The target was a peroxiredoxin from Pseudomonadota.

Target sequence: MEQTTRLYQDLQRRSADDSGWAQIYDRFVARLTALEAGHSAPCVGTPFPDLKLPDHRGQYQSLAALRADRPMILSFVRGRWCPYCRGELDQWRDQMPALAAAGGRLVVVVGEVAGGADRIHALLGGDAIVLCDIDHGAALDLGLAHHAGADLLQSYRHAGLDLTDVYGTASGILPIPATFLIDSVGQVREAFVEPDFRIRADPKAMVTALTRL

Starting binder: SALSERIRARLRSLVERYRAAGDPERLAVARIVLRRLEATSDADLATFKRNTAKAFGPGPEDGNDDIVEVLSLD

Co-folded model of the target and the binder:
């Protein structure tokens, strides 16, 4: 059984109100699947491109410098507004001691403004690094972002969620959650990229893979 | 490159059109795409065009067909 099936089932129970959300999500996911969303993201056996982004304190960091000859787990998330991201981040927090003991580093990339990166950093603790993806630029460059479409945007607004307020841009762009294991020399050793945002990499499995590099 | 400059010129024209029309959503997309293109090397241009066009998809669902068309220039 794939690790992401259990995480997906747990998060789905939190949002299992039959208000029509599953149909809205399924249509969005079908559109992304037809567009081959995530197909261009970095794949196993290739170098991960360097990124230069501000951390939660506003200090610009390069991904290569943050790696500093250590293995790294790099995870793109939609933000704490998303219940699937909240569940995933709780699991990353639980894995932080094991990751540190293995000599690895967690870097999380998020587009949230107005203190969202601070809140994620506070949740994760330890040596975790949270980078701010201004206007989703890094996700777009990596093939990890897509327009949400009018139906999903309107459904979010109806429920009181305005992505313009969340991300500081009116673009309607959403990142695809993605997780990469990057070895000490910058090569991708594991990649989890899934157009269905409800399905996530398993943090424990990623830390286990890191220990075996 | 000449191609990158032609695409940037077309994007600048879209930015002005969307600003004049009072269309904040299309304006935001056009500005993001222009800024990213300005930071894109000639070696990365083909990948940039493909990834960015895929982000907005074909069809009228989000109203970004003009931007996708500009990214299709050769």
């Amino acid at each position: 059984m794939e690790q992401t099936t259990r995480l997906y089932q747990d998060l789905q129970r939190r949002s299992a109100d039959d208000s029509g959300w599953a149909q809205i999500y399924d249509r969005f996911v079908a559109r992304l699947t037809a567009l081959e969303a995530g197909h261009s993201a970095p794949c196993v056996g290739t170098p991960f491109p360097d990124l230069k982004l501000p951390d939660h304190r506003g200090q610009y960091q390069s991904l290569a410098a943050l790696r500093a000859d250590r293995p790294m787990i790099l995870s793109f998330v939609r933000g704490r507004w998303c219940p699937y991201c909240r569940g995933e981040l709780d699991q990353w927090r639980d894995q932080m001691p094991a990751l540190a003991a293995a000599g690895g580093r967690l870097v999380v990339v998020v587009g949230e403004v107005a203190g969202g990166a601070d809140r994620i950093h506070a949740l994760l603790g330890g040596d975790a690094i949270v980078l701010c993806d201004i206007d989703h630029g890094a996700a777009l460059d990596l093939g990890l972002a897509h327009h949400a479409g009018a139906d999903l945007l309107q459904s979010y607004r109806h429920a009181g969620l305005d992505l313009t307020d969340v991300y500081g841009t009116a673009s309607g762009i959403l990142p695809i959650p993605a997780t990469f294991l990057i070895d000490s020399v910058g090569q991708v050793r594991e990649a989890f990229v899934e157009p269905d945002f409800r399905i996530r990499a398993d943090p424990k499995a990623m830390v286990t893979a890191l220990t075996r590099l | 490159s000449a191609l990158s400059e032609r695409i940037r010129a077309r994007l600048r024209s879209l930015v002005e059109r969307y600003r004049a029309a009072g269309d904040p959503e299309r304006l935001a997309v056009a500005r993001i795409v222009l800024r990213r293109l300005e930071a894109t090397s000639d070696a990365d241009l083909a990948t940039f065009k493909r990834n960015t066009a895929k982000a907005f998809g074909p069809g009228p669902e989000d109203g970004n067909d003009d931007i996708v068309e500009v990214l299709s220039l050769d």

Every structure and binding outcome here was computed rather than measured.

## Variant 1

My guess from the modelling is that Ala28Ser + Phe48Lys weakened binding, so the starting design remained the incumbent. Binder Ala28, in helix 2, had rested against target Ala170 and Ser171, while binder Phe48, in helix 3, had grazed target Asp141. Neither replacement held a steady contact, and the binder sat differently. Either substitution could have been responsible.

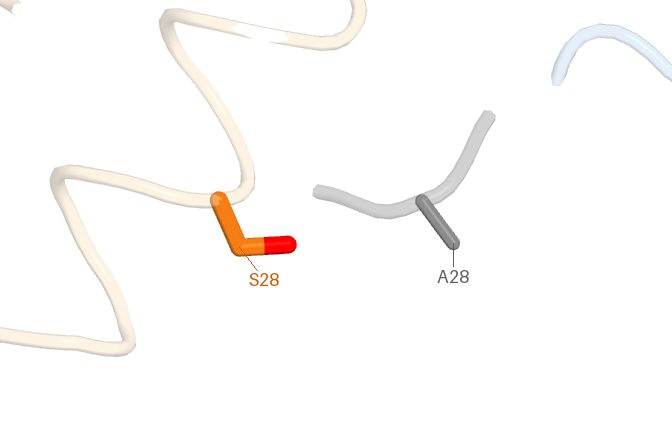
Ala28Ser, with the old binder laid onto the new pose: old side chain gray, new orange, and no target residue (otherwise blue) near enough to draw. Each close-up shows one of several predicted models, with close polar atoms joined by dashes; some don't hold up in repeat predictions, and the text doesn't count them.

## Variant 2

With Ala55Leu + Asp62Glu, predicted engagement with the target was impaired. In helix 3, Leu55 kept alanine's backbone hydrogen bond to target His147 and added packing against target Leu140, Ala145 and His146. Binder loop residue 62 left His147 for a salt bridge with target Arg31. However, binder Phe56 and Pro58 lost their packing against target Ile173 and Leu35, respectively, which may have outweighed the additions.

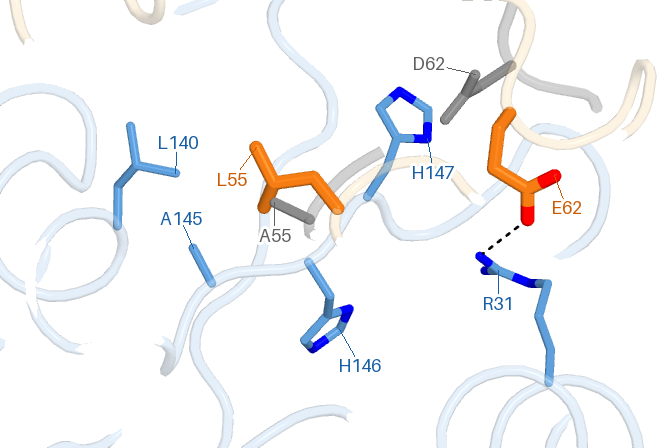
Ala55Leu + Asp62Glu beside target Arg31, Leu140, Ala145, His146 and His147.

## Variant 3

Here's my read on Thr47Arg + Asp62Asn: a predicted gain in affinity, making this the incumbent. Thr47 in helix 3 had lacked a steady partner, whereas the longer arginine hydrogen-bonded to the backbone of target Asp141. Binder residue 62 shed its charge but stayed against target His147. The new bond plausibly helped, though neither substitution was tested alone.

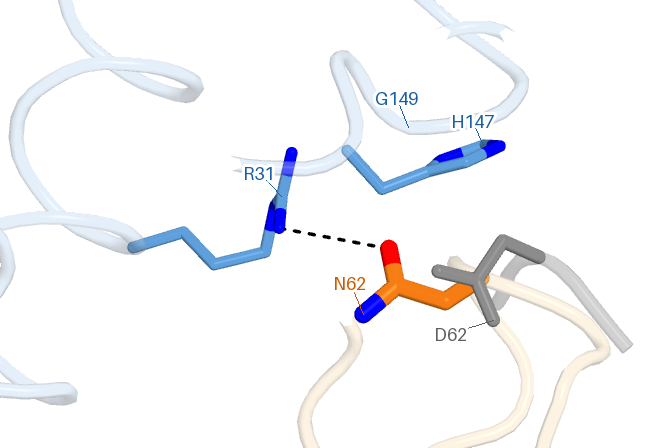
Asp62Asn beside target Arg31, His147 and Gly149.

## Variant 4

Lys54Tyr + Phe56His + Glu61Lys was predicted to weaken binding greatly. Binder Lys54 had hydrogen-bonded to the backbone of target Glu36, binder Phe56 had leaned on target His147 and Ile173, and binder Glu61 had shared a backbone hydrogen bond with target Ala150. The variant could not be placed reliably, so its contacts offered no explanation.

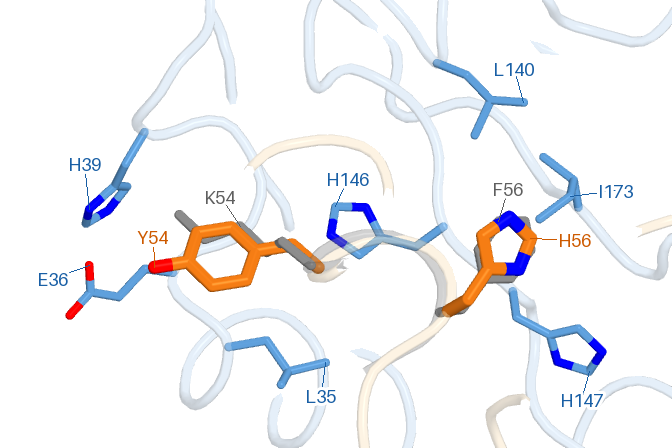
Lys54Tyr + Phe56His near target Glu36, His147 and Ile173.

## Variant 5

When the binder took on Glu25Thr + Phe48Tyr, its modelled engagement was severely impaired. Glu25 in helix 2 had formed a salt bridge with target Arg157; the short, neutral threonine only brushed target Ala170 and Ser171. Binder Tyr48 found no steady partner. The cost could have come from what threonine failed to replace or from accommodating tyrosine's hydroxyl.

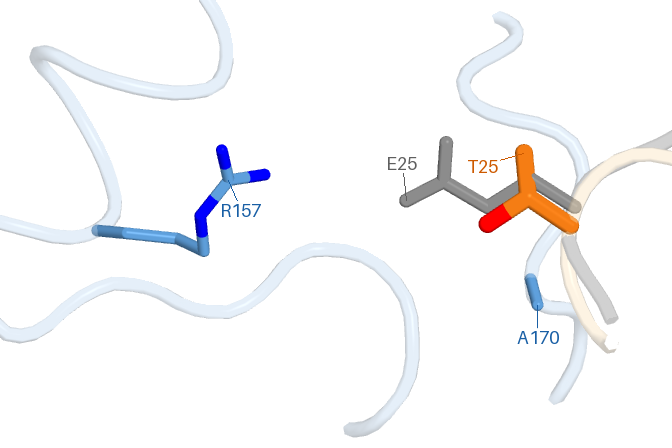
Glu25Thr with target Arg157 and Ala170.

## Variant 6

My read on Ala28Leu + Ala55Leu is a large loss in predicted affinity. Both binder alanines had sat close to the target, the first against Ala170 and Ser171, the second bonded to the backbone of His147. No dependable pose emerged, but bulkier side chains may have prevented that close approach.

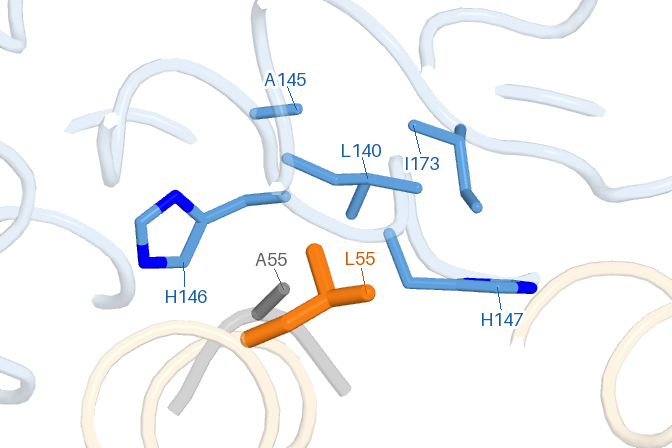
Ala55Leu among target Leu140, Ala145, His146, His147 and Ile173.

## Variant 7

I would expect Asn51Met + Lys54Arg + Ala55Arg to have weakened binding sharply. Asn51 in helix 3 had hydrogen-bonded to target Ser40 and the backbone of target Asp141, a role methionine's nonpolar side chain cannot fill. Arginine may also have crowded binder position 55. With the variant's placement uncertain, both explanations remained inferences.

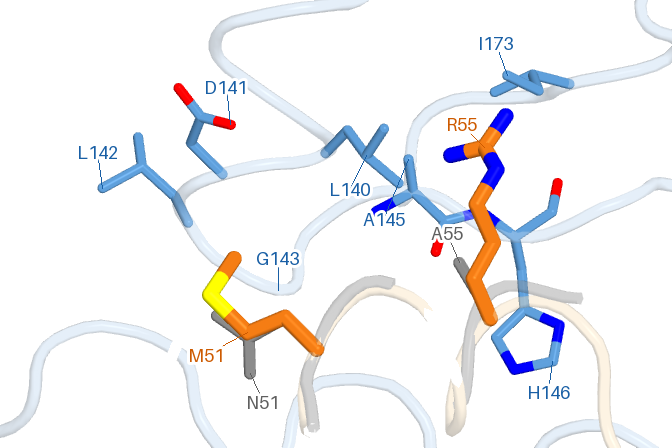
Asn51Met + Ala55Arg, laid onto the incumbent's pose, near target Asp141, Gly143 and Ala145.

## Variant 8

With Ala28Glu + Glu61Tyr, computed engagement fell steeply. Binder Glu28 gained a hydrogen bond to target Thr169 but brought its negative charge near target Asp135. In the binder's loop, Tyr61 kept the backbone bond to target Ala150 and lay against target Arg31 and Gly149. Repulsion between the acids, or removal of the loop's charge, may have outweighed these added contacts.

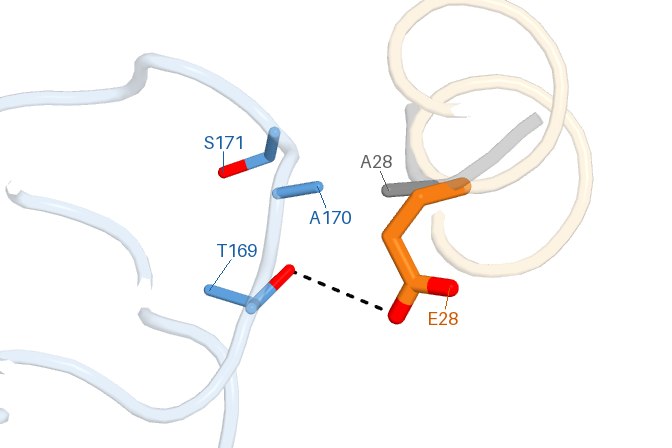
Ala28Glu beside target Thr169, Ala170 and Ser171.

## Variant 9

For Ala39Leu + Lys54Arg + Phe56Leu, my read is a gain in predicted affinity, and all three were carried forward. Binder Arg54 formed a salt bridge with target Glu36 and hydrogen-bonded to the backbone of target Leu35. Binder Leu39 made no steady contact, and Leu56 only skimmed target His147 and Ile173. Arginine's broad, charged tip offered the likeliest explanation, although its effect was not isolated and it had also appeared in the unfavorable variant 7.

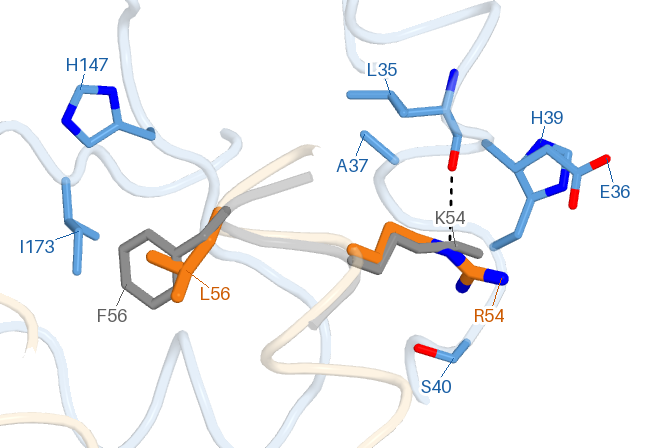
Lys54Arg + Phe56Leu with target Leu35, Glu36, His147 and Ile173.

## Variant 10

My guess from the prediction is that Glu25Asn + Val29Leu weakened binding. In helix 2, Asn25 replaced glancing contacts with a hydrogen bond to the backbone of target Ala170, and Leu29 reached target Ile173 as well as Ser171. Binder Ile32 picked up target Thr169, but binder Asn62 lost target His147. These mostly added contacts did not readily explain the decline.

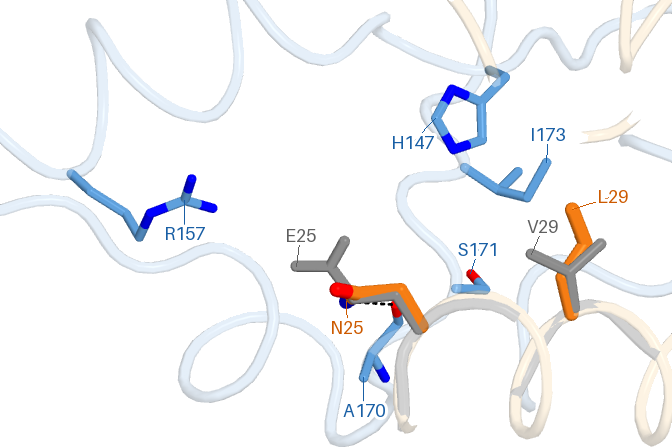
Glu25Asn + Val29Leu near target Ala170, Ser171 and Ile173.

## Variant 11

When the binder took on Ile32Leu + Arg35Thr, predicted engagement was roughly preserved, and the incumbent stayed. In helix 2, Thr35 gave up arginine's salt bridge with target Asp135, while Leu32 still touched that aspartate and added target Leu140. Binder Arg36 gained a hydrogen bond to the backbone of target Gly137, and binder Asn62 slipped off target His147. Gains and losses may have cancelled.

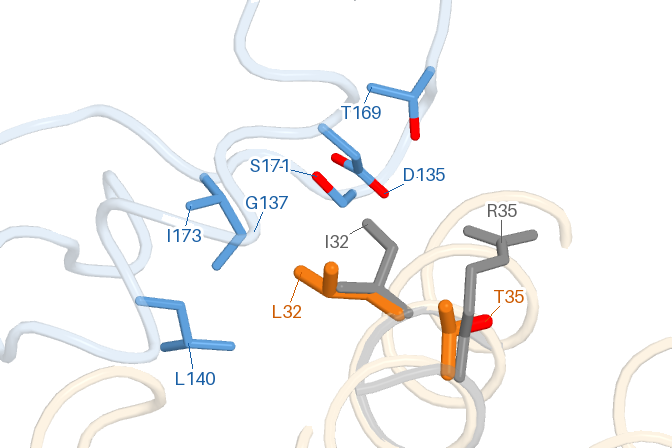
Ile32Leu + Arg35Thr beside target Asp135, Gly137 and Leu140.

## Variant 12

Here's my read on Arg36Asn + Glu61Lys: a large predicted loss in affinity. Binder residue 36 traded its salt bridge with target Asp141 for a hydrogen bond to the backbone of target Gly137. Binder Arg47 took over the bridge, while binder Thr52 lost its packing against target Leu140. Binder Lys61 merely grazed target Ala150, and removing glutamate's repulsion with target Asp151 evidently did not compensate for the other changes.

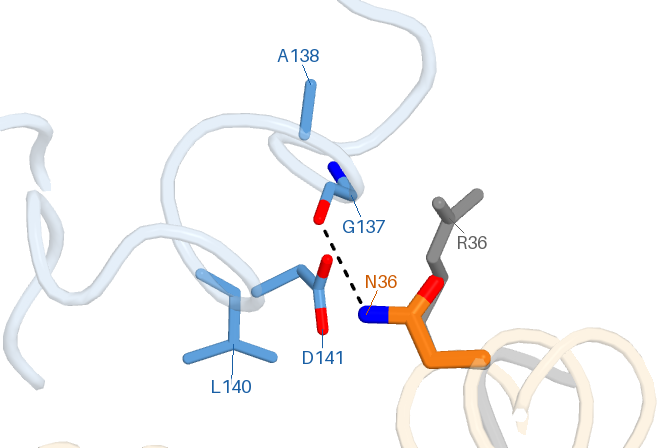
Arg36Asn with target Gly137, Ala138, Leu140 and Asp141.

## Variant 13

Pro24Glu + Glu25Ile was predicted to strengthen binding and became the incumbent. In helix 2, residue 24 still only brushed target Ala170, while Ile25 lightly touched target His147, Leu153, Ala170 and Ser171 and no longer Arg157. Farther away, binder Glu61 gained packing against target Arg31 and a hydrogen bond to the backbone of target Ala150. The benefit may therefore have been indirect, through how the binder settled.

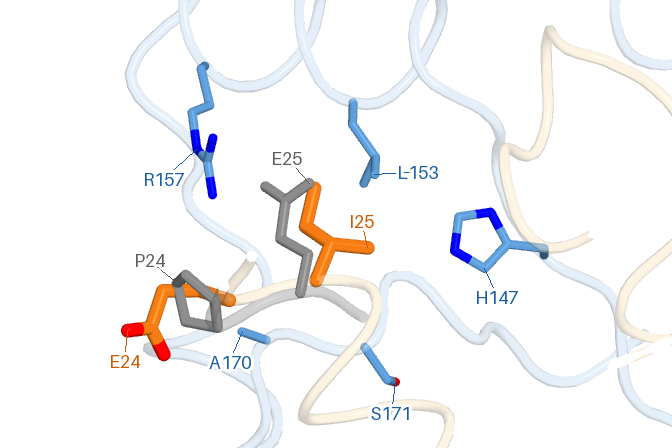
Pro24Glu + Glu25Ile near target His147, Leu153, Arg157 and Ala170.

## Variant 14

With Phe48Ala + Arg54Asn, expected engagement was badly impaired. Binder Arg54 had held a salt bridge with target Glu36 and a hydrogen bond to target Ser40; the shorter, neutral asparagine just reached target His146. Binder Asn62 also lost target His147. The missing arginine contacts probably mattered, though removing the Phe48 ring might also have unsettled the binder's fold.

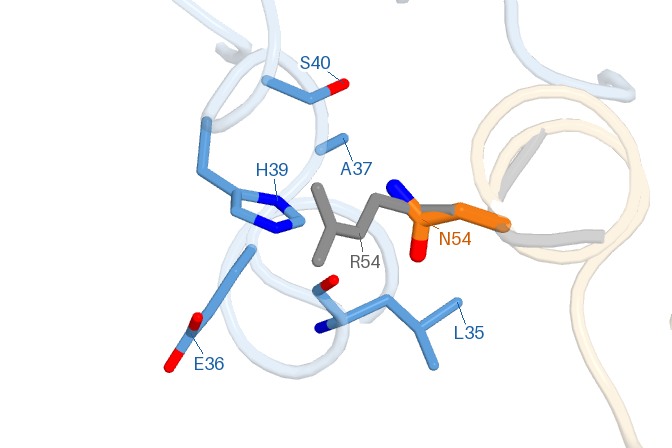
Arg54Asn beside target Leu35, Glu36 and Ser40.

## Variant 15

I read Ala28Ile + Arg35Lys + Glu61Asp as a large loss in computed affinity. Binder Glu61 had formed a salt bridge with target Arg31 and hydrogen bonds to the target backbone at Ala150 and Asp151. Aspartate may have been too short for that network, or isoleucine too bulky against target Ala170 and Ser171. Without a trustworthy pose, it was unclear whether binder Lys35 kept the bridge to target Asp135.

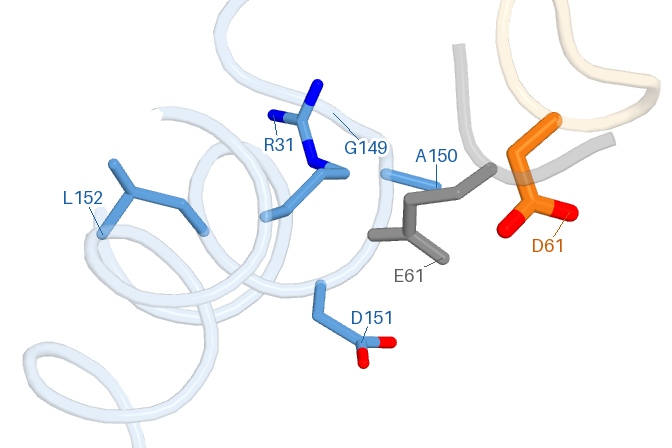
Glu61Asp among target Arg31, Gly149, Ala150 and Asp151.

## Variant 16

My guess from the modelling is that Ala55Tyr + Asn62Gln + Asn64Ser greatly weakened binding. All three original binder residues had met target His147: Ala55 through its backbone, Asn62 by packing and Asn64 only faintly. No convincing pose was found, but a tyrosine ring may not have fitted where alanine had nestled against target Ala145.

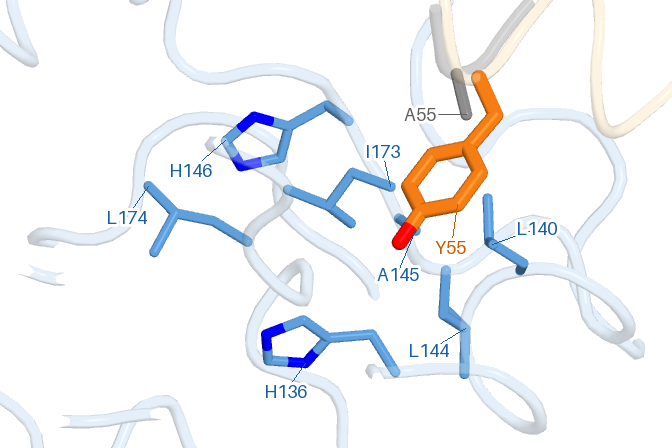
Ala55Tyr, laid onto the incumbent's pose, near target Leu140, Ala145, His146 and Ile173.

## What the predictions favor

Variant 13 was the best design, with far better predicted binding than the start. It carried Pro24Glu + Glu25Ile + Ala39Leu + Thr47Arg + Lys54Arg + Phe56Leu + Asp62Asn.

Final binder: SALSERIRARLRSLVERYRAAGDEIRLAVARIVLRRLELTSDADLARFKRNTARALGPGPENGNDDIVEVLSLD

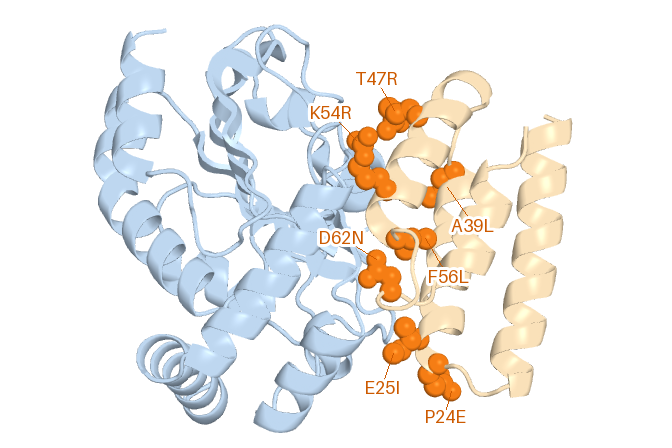
The final complex, with the target pale blue, the binder pale orange and side chains changed from the start as orange spheres.

The confidently modelled final interface favors polar side chains that reach the target's charges and exposed backbone. Binder Arg36, Arg47 and Asn51 converged on target Asp141, binder Arg54 paired with target Glu36, and both Asn51 and Arg54 bonded to target Ser40. In the binder's loop, Glu61 engaged target Arg31 and a neutral Asn62 rested on target His147. Binder Val29, Ile32 and Pro58 supplied nonpolar packing, while the Arg35 salt bridge appeared dispensable, at least alongside Ile32Leu.

The predictions also favor alanine at binder positions 28 and 55, where every larger residue tried belonged to a poorer variant. Because substitutions always came in groups, individual blame is uncertain, but the pattern argues against adding bulk at those two sites, shortening Arg36 or Arg54, or replacing Phe48 or Glu61.